# Nanobody replacements against a Rotaria DUF306 domain-containing protein

The target is a DUF306 domain-containing protein from Rotaria, or possibly one domain of it: MASQVVGHWKIVDFPSHPECTGYYFDISSDDQTPNMYRLNTRVVNGMFCSLQHDPTSNQWTLVGAVGATMMMGPPEKMEKENIIGDLMSNIQNLQVKSGEVLVIQTKNGDEVRLQRS

The starting nanobody, numbered sequentially along its chain, is: EVQLVESGGGLVQPGGSLTLSCAASGFTFSLSPLAWYRQAPGKKRELVAGIDAGGNTGYMDSVKGRFTISRDNAKNSVYLQMNSLRAEDTAVYYCATELVVLIGGEWYRILGILWGQGTLVTVSS

Backbone model:
Amino acid sequence: MASQVVGHWKIVDFPSHPECTGYYFDISSDDQTPNMYRLNTRVVNGMFCSLQHDPTSNQWTLVGAVGATMMMGPPEKMEKENIIGDLMSNIQNLQVKSGEVLVIQTKNGDEVRLQRS
Amino acid sequence: EVQLVESGGGLVQPGGSLTLSCAASGFTFSLSPLAWYRQAPGKKRELVAGIDAGGNTGYMDSVKGRFTISRDNAKNSVYLQMNSLRAEDTAVYYCATELVVLIGGEWYRILGILWGQGTLVTVSS
Repeated sequence: MASQVVGHWKIVDFPSHPECTGYYFDISSDDQTPNMYRLNTRVVNGMFCSLQHDPTSNQWTLVGAVGATMMMGPPEKMEKENIIGDLMSNIQNLQVKSGEVLVIQTKNGDEVRLQRS
Repeated sequence: EVQLVESGGGLVQPGGSLTLSCAASGFTFSLSPLAWYRQAPGKKRELVAGIDAGGNTGYMDSVKGRFTISRDNAKNSVYLQMNSLRAEDTAVYYCATELVVLIGGEWYRILGILWGQGTLVTVSS
């Protein structure tokens, strides 16, 4: 069920960008808007977006854009931030397996796995 | 319409210097972060230097002490001063920005990097 995506999730497998393992996503539900979820993370900056789930089609849609705070950090971390922000912008599907593994599928065909923590 | 137009690329000998410029329009330049990226043939595009609205800068390790990013908000321009150039600096250099939005009295970046067309820098003997 889509509500299973709520939680604290650590990236454990990101094949195209293995340097991004270990970063977290926090996913929460919006009590005022059914099927709306908030995704938060931080590399240098806090980054956030809203995702809407259509339970009929089982589709996930980014609502608006990904936002971020405005701090400058070392370029190495800023590049990881860009990669993770791009992941957030390209989410196509979220699926929880066995209540413990979140799988994110992206529009470019990436599959990113996260462990509940 | 957001536009970023790079200039100042060219052929330069190792140890030489070059200044890249980027003229920007179509957004609130003074509030937006600016950056220079580069892409060598067959390699991923990489962040070289960035500068935030407050003037704080960050540089990749291999260019620290050699490159300086600066911005001129009156001219809507961002610059990259490149000194002590090496063959490994050969790349197409791209000016980049992100738009900003006011939410709850605070400014945030809208992720989604906007790119210029690029300017070629060749460092060769």

Every structure and binding effect here is computed, not measured.

## Positions in CDR2 and CDR3

Does predicted binding rise after the nanobody replacement Y59F?

No, it falls, and the starting design remains the parent sequence. Phenylalanine keeps the ring of Tyr59 in CDR2 but lacks its hydroxyl. Neither version can be placed reliably on the target, so contacts cannot explain the difference.

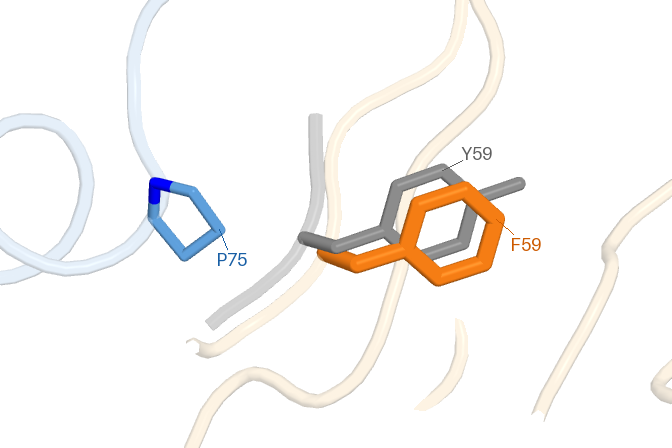
Y59F is shown with target Pro75, with the old side chain gray, the new one orange and the target blue. In every panel, a dashed line is a polar contact in that particular model; some don't hold up in repeat predictions, and the text doesn't count them.

What is the likely effect of L111V?

Likely a large gain in binding, and this candidate becomes the parent sequence. With Leu111 in CDR3, the nanobody has no dependable placement. With Val111 it settles into one, forming a backbone-to-backbone hydrogen bond with target Val66 and packing against both that loop residue and Gly85 in a target helix. Valine is shorter than leucine and favors an extended backbone, so it may fit between loop and helix while letting the main chains pair.

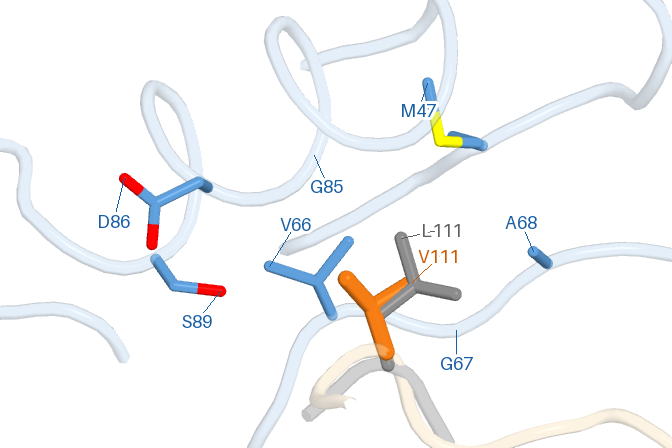
L111V is shown among target Met47, Val66, Gly67, Ala68, Gly85, Asp86 and Ser89.

Where does I113P belong: stronger binder, weaker binder or no change?

It is predicted to be a much weaker binder. Ile113 in CDR3 rests against Asn82 in a target helix, whereas the proline candidate has no clear binding position. Proline restricts the backbone and lacks an amide hydrogen, so it may distort the loop as well as remove the isoleucine's packing.

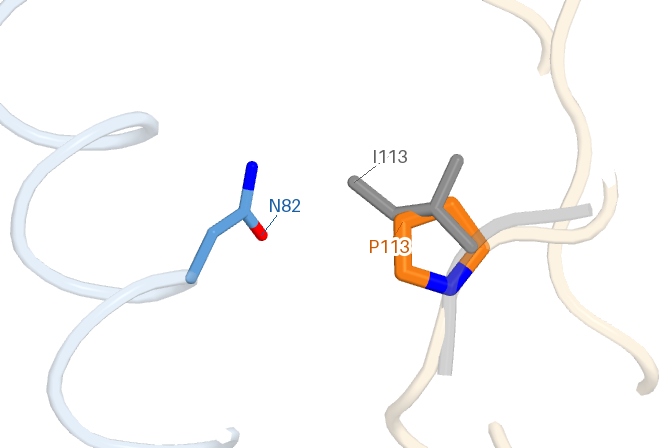
I113P is shown beside target Asn82.

Is V100I predicted to improve on the parent sequence?

No, it is a large step backward. Val100 in CDR3 lies against target Met70, a good pairing of nonpolar side chains. Isoleucine adds just one carbon, yet the modelled complex becomes uncertain, which suggests there is little spare room here.

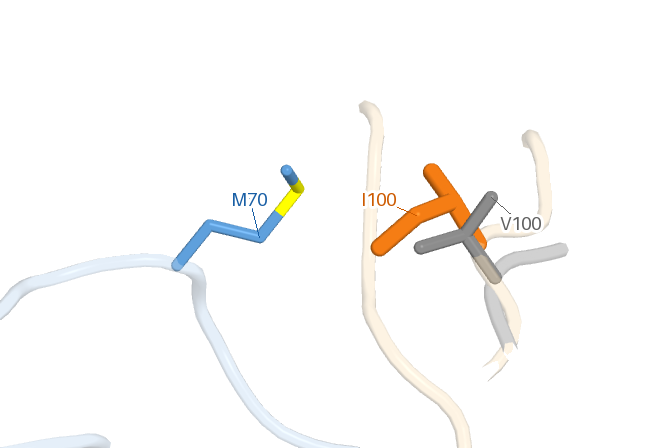
V100I is shown beside target Met70.

Relative to the parent sequence, is R109S a tighter or a looser binder?

Much looser, by prediction. Arg109 in CDR3 pairs its backbone with that of target Ala68, packs against target Ala68 and Met70, and hydrogen-bonds to the backbone of target Thr69. It also forms a salt bridge with target Glu81. Serine yields no reliable complex, plausibly because a short, neutral side chain supplies neither the reach nor the charge.

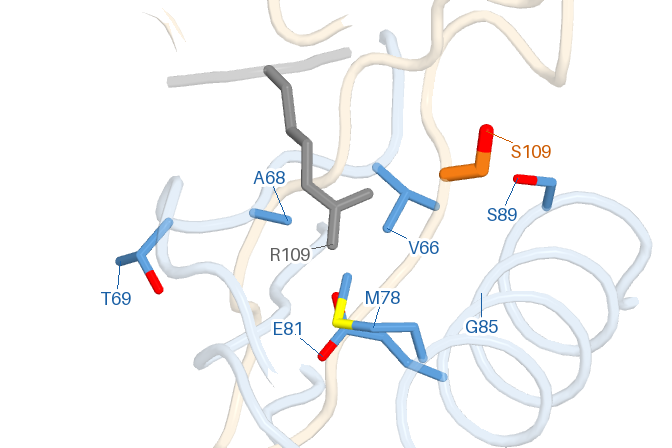
R109S is laid onto the earlier design's pose, with target Val66, Ala68, Thr69, Met78, Glu81, Gly85 and Ser89.

Does predicted binding rise after I113L?

No, it falls sharply. Ile113 contacts target Asn82, but with leucine the nanobody's placement becomes doubtful. The two side chains are equal in size and differ in where they branch. Taken with the proline result, this suggests that the position depends on isoleucine's shape or backbone preference, beyond simple hydrophobicity.

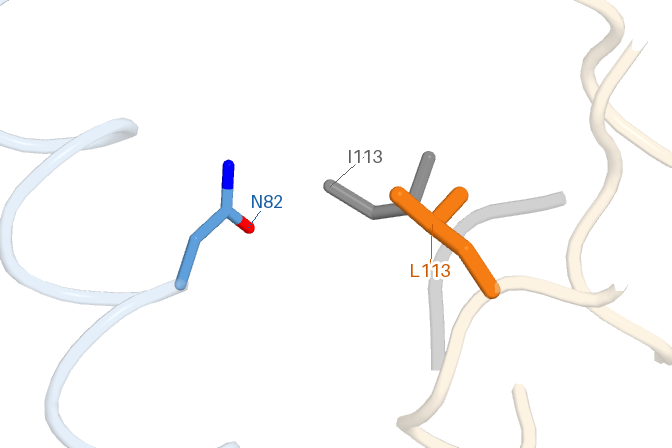
I113L is shown beside target Asn82.

What effect should be expected from V111F?

Likely a large loss in binding, so Val111 stays. Valine fits against target Val66 and Gly85, while phenylalanine leaves the complex unresolved. Glycine has no side chain and allows a close approach to the helix. Both leucine and phenylalanine may be too bulky to make that approach while preserving the backbone hydrogen bond.

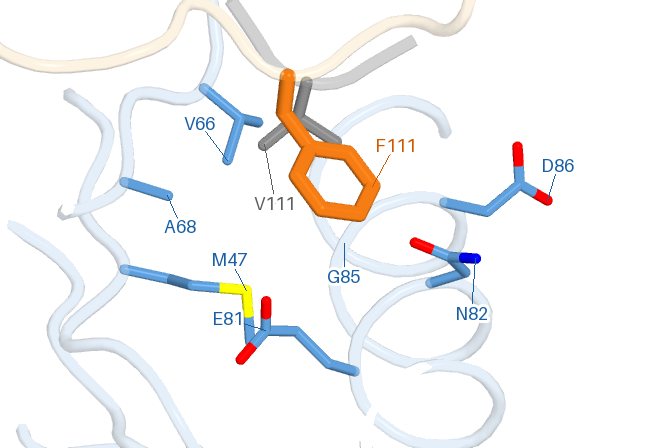
V111F is shown among target Met47, Val66, Ala68, Glu81, Asn82, Gly85 and Asp86.

## CDR1, CDR2 and the target's methionine loop

Which bin suits P33I: stronger binder, weaker binder or no change?

It is predicted to be a much stronger binder, and P33I joins L111V in the parent sequence. Pro33 in CDR1 only grazes target Met70, whereas Ile33 packs against it. Binder Asp52 also gains contact with target Met71 and a hydrogen bond to the backbone of target Met72, although binder Met60 loses contact with target Pro75. Better nonpolar coverage of the methionine, a less constrained CDR1 backbone, or both could account for the gain.

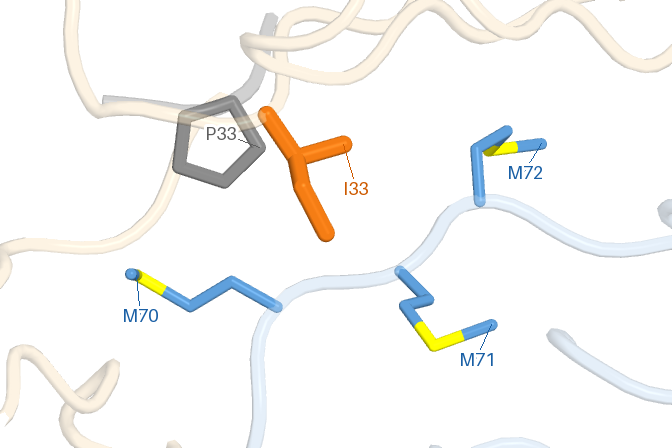
P33I is shown with target Met70, Met71 and Met72.

Would D52S be predicted to improve on the parent sequence?

No, it is a step backward. Asp52 in CDR2 lies against target Met71 and Met72 and hydrogen-bonds to the latter's backbone. Ser52 keeps only a faint contact with Met72. Serine can form hydrogen bonds too, but it is probably too short to reach this one.

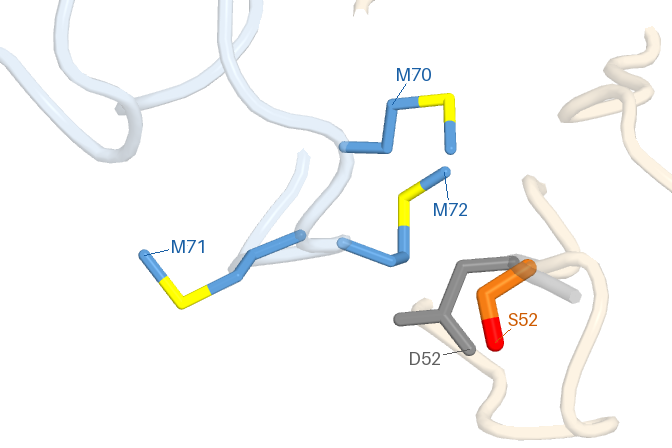
D52S is shown with target Met70, Met71 and Met72.

Does G54D bind more tightly or more loosely than the parent sequence?

Neither: predicted affinity is about the same, and Gly54 is retained. This CDR2 position makes no lasting target contact as glycine or aspartate, so the added charge presumably faces solvent. Binder Asp52 loses its packing against target Met71 at no evident cost.

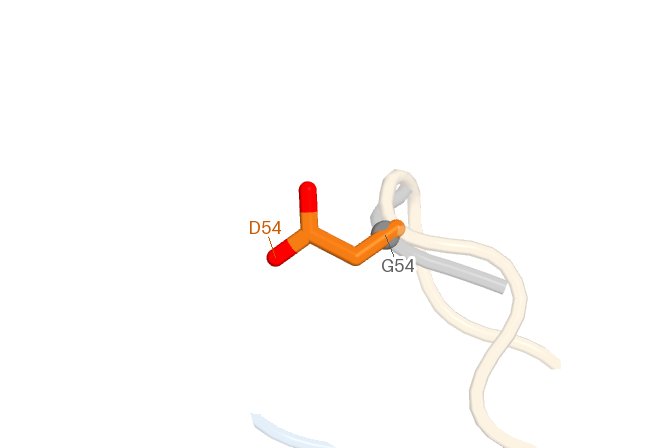
G54D is shown with no target residue close enough to be drawn.

## The CDRs and the loops and strand facing them

Does computed binding rise after R109L?

No, it drops steeply. The parent's Arg109 engages target Ala68, Thr69, Met70 and Glu81, while the leucine candidate has no trustworthy placement. Leucine offers more nonpolar surface than serine but cannot form a salt bridge or a side-chain hydrogen bond. Hydrophobic bulk alone therefore seems insufficient.

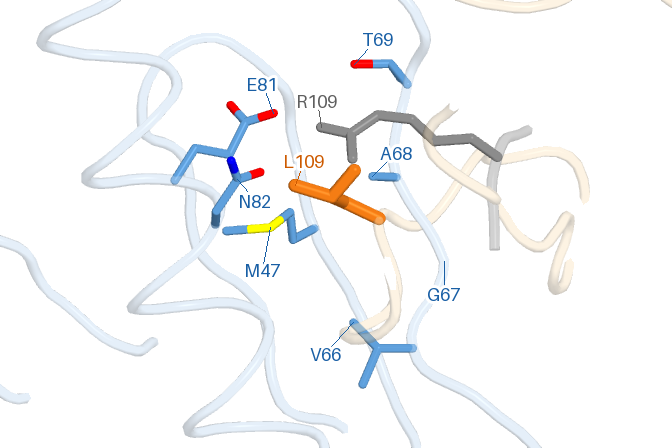
R109L is laid onto the earlier design's pose, with target Met47, Val66, Gly67, Ala68, Thr69, Glu81 and Asn82.

What is G58E likely to do?

It likely makes no real change to binding, and it is not carried forward. Gly58 in CDR2 brushes target Met72, Gly73 and Pro75, whereas Glu58 packs against target Met72, Gly73 and Pro74. Binder Met60 regains contact with target Pro75, but binder Asp52 loses contact with target Met71. The extra packing may be offset by that shift or by the cost of partly burying a charge.

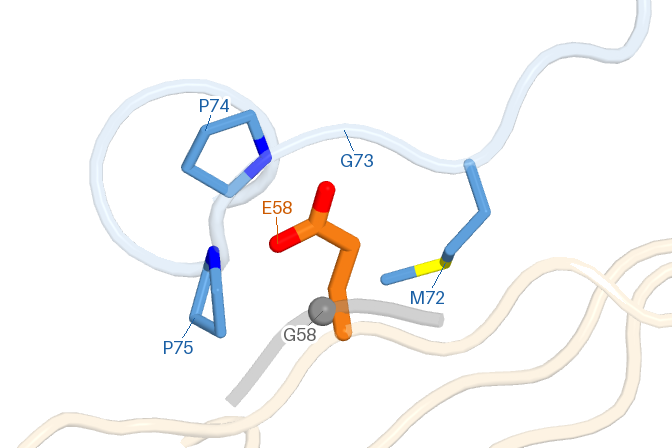
G58E is shown with target Met72, Gly73, Pro74 and Pro75.

How should I103T be sorted: stronger binder, weaker binder or no change?

It is a weaker binder in the prediction. Ile103 in CDR3 leans on Phe48 in a target strand, and Thr103 holds no persistent target contact. Threonine is similarly branched but smaller and more polar, which probably makes it a poorer partner for an aromatic ring.

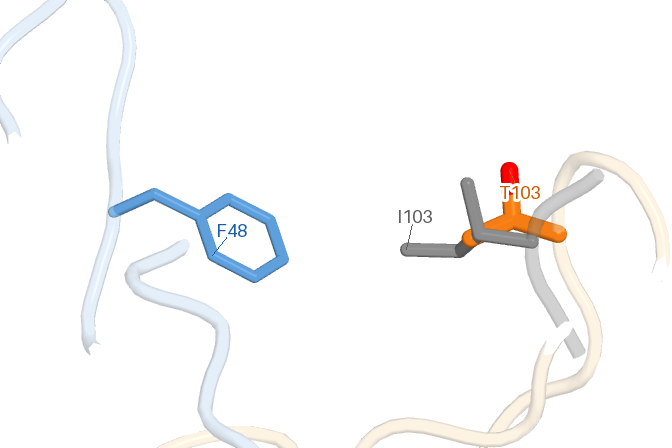
I103T is shown beside target Phe48.

Is L31V predicted to be an improvement on the parent sequence?

Yes, it is an improvement, and it is carried forward with P33I+L111V. Both Leu31 and Val31 in CDR1 make only glancing contact with target Met70, so the contacts do not explain the gain. An effect on the loop's own shape is possible.

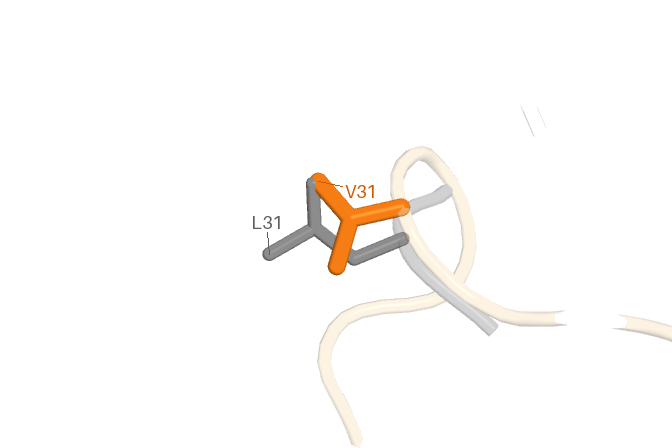
L31V is shown with no target residue near enough to be drawn.

Compared with the parent sequence, is R109F tighter or looser?

It is expected to be far looser. Arginine's hydrogen bonds to the target loop and its salt bridge with target Glu81 give way to a complex with no settled arrangement. Small polar, aliphatic and aromatic replacements all fare badly here, suggesting a need for arginine's combination of length, charge and hydrogen bonding. None of them isolates the charge alone.

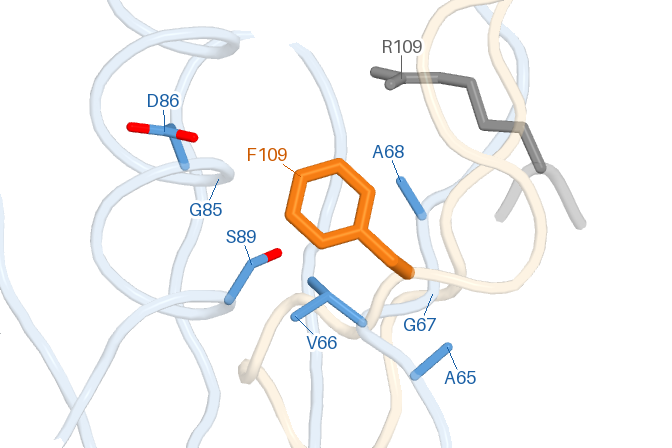
R109F is laid onto the earlier design's pose, with target Ala65, Val66, Gly67, Ala68, Gly85, Asp86 and Ser89.

## Positions in CDR1 and CDR2

Does modelled binding rise after L34M?

No, it stays about level, and the parent sequence keeps Leu34. Neither side chain has a sustained contact with the target. Although this CDR1 position adjoins binder Ile33, it probably serves the nanobody's own fold, where a similarly sized nonpolar residue can stand in.

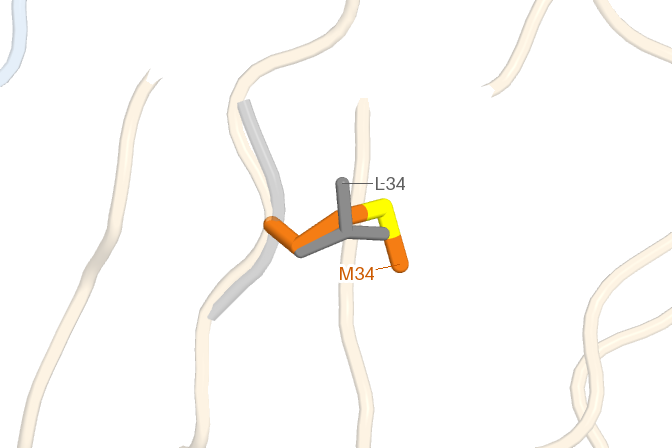
L34M is shown with no target residue within drawing distance.

What is the likely effect of G58Y?

Likely a loss in binding. Like glutamate, Tyr58 turns glycine's light contacts into packing against target Met72, Gly73 and Pro74. Binder Ile33 also gains contact with target Met72, but binder Asp52 loses its hydrogen bond to that residue's backbone. The bond survives in G58E, which ranks level, and disappears in D52S, which ranks lower. The bulky ring may therefore disrupt an interaction worth more than the packing it adds.

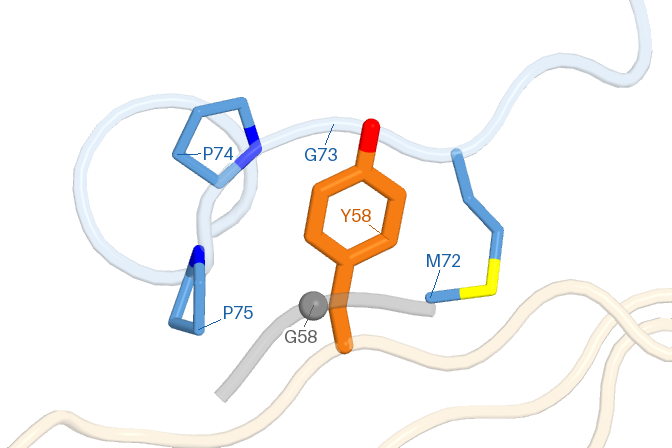
G58Y is shown with target Met72, Gly73, Pro74 and Pro75.

Does I33V count as a stronger binder, a weaker binder or no change?

No real change is predicted, and Ile33 stays. Val33 still packs against target Met70, and binder Trp107 gains contact with the same methionine. Either branched nonpolar side chain appears adequate, with the tryptophan perhaps making up for valine's smaller size.

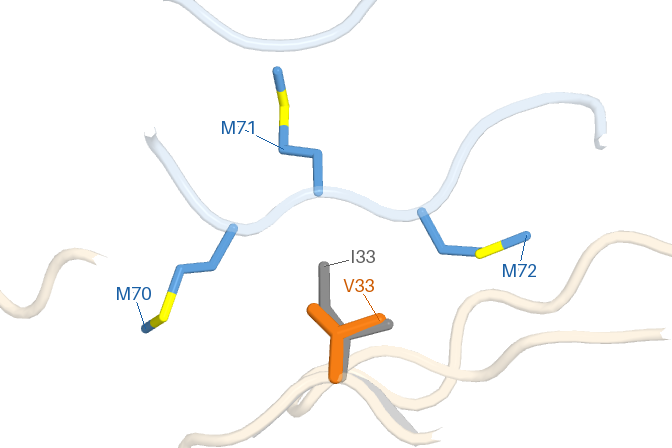
I33V is shown with target Met70, Met71 and Met72.

## The whole interface

The best candidate overall is L31V+P33I+L111V, which is predicted to bind far better than the starting nanobody: EVQLVESGGGLVQPGGSLTLSCAASGFTFSVSILAWYRQAPGKKRELVAGIDAGGNTGYMDSVKGRFTISRDNAKNSVYLQMNSLRAEDTAVYYCATELVVLIGGEWYRIVGILWGQGTLVTVSS

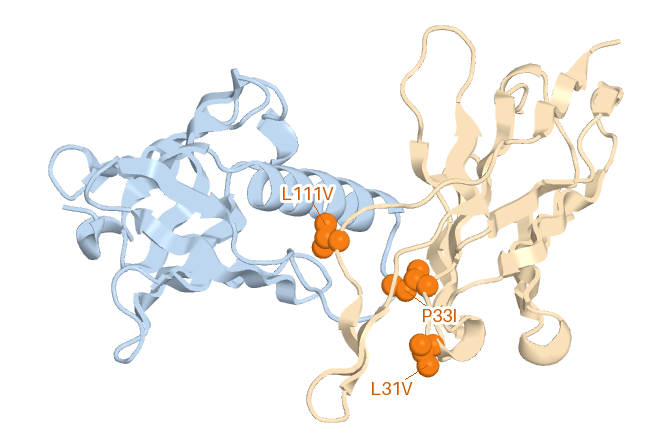
The final complex is shown with the target pale blue, the binder pale orange and the side chains that differ from the start as orange spheres.

The predictions favor a binder whose CDR3 pairs its backbone with the target loop at Val66 and Ala68. That pairing comes from a compact valine at binder position 111 and an arginine at 109, which also reaches target Glu81. Nonpolar shape matters around them: binder Val100 and an isoleucine or valine at 33 cover target Met70, while isoleucines are preferred at binder positions 103 and 113, which contact target Phe48 and Asn82 in earlier parent sequences. In CDR2, Asp52 supplies a hydrogen bond to the backbone of target Met72. Valine is favored over leucine at binder position 31, for reasons that remain unclear.

The final model also includes contacts that no replacement tests. Binder Tyr108 rests on target Phe48, Ala68 and Thr69. In the nanobody framework, Tyr37 hydrogen-bonds to target Asn82, and Leu47 lies against target Pro75, Met78 and Glu79, with a backbone hydrogen bond to the last.

Within the binder, the predictions argue against larger side chains at 100 or 111, proline at 33 or 113, leucine at 113, and giving up Arg109. They also disfavor serine at 52, tyrosine at 58, phenylalanine at 59 and threonine at 103. Overall, they favor closely fitting side chains that preserve the hydrogen bonds to the target's backbone over bulkier ones that merely add contact.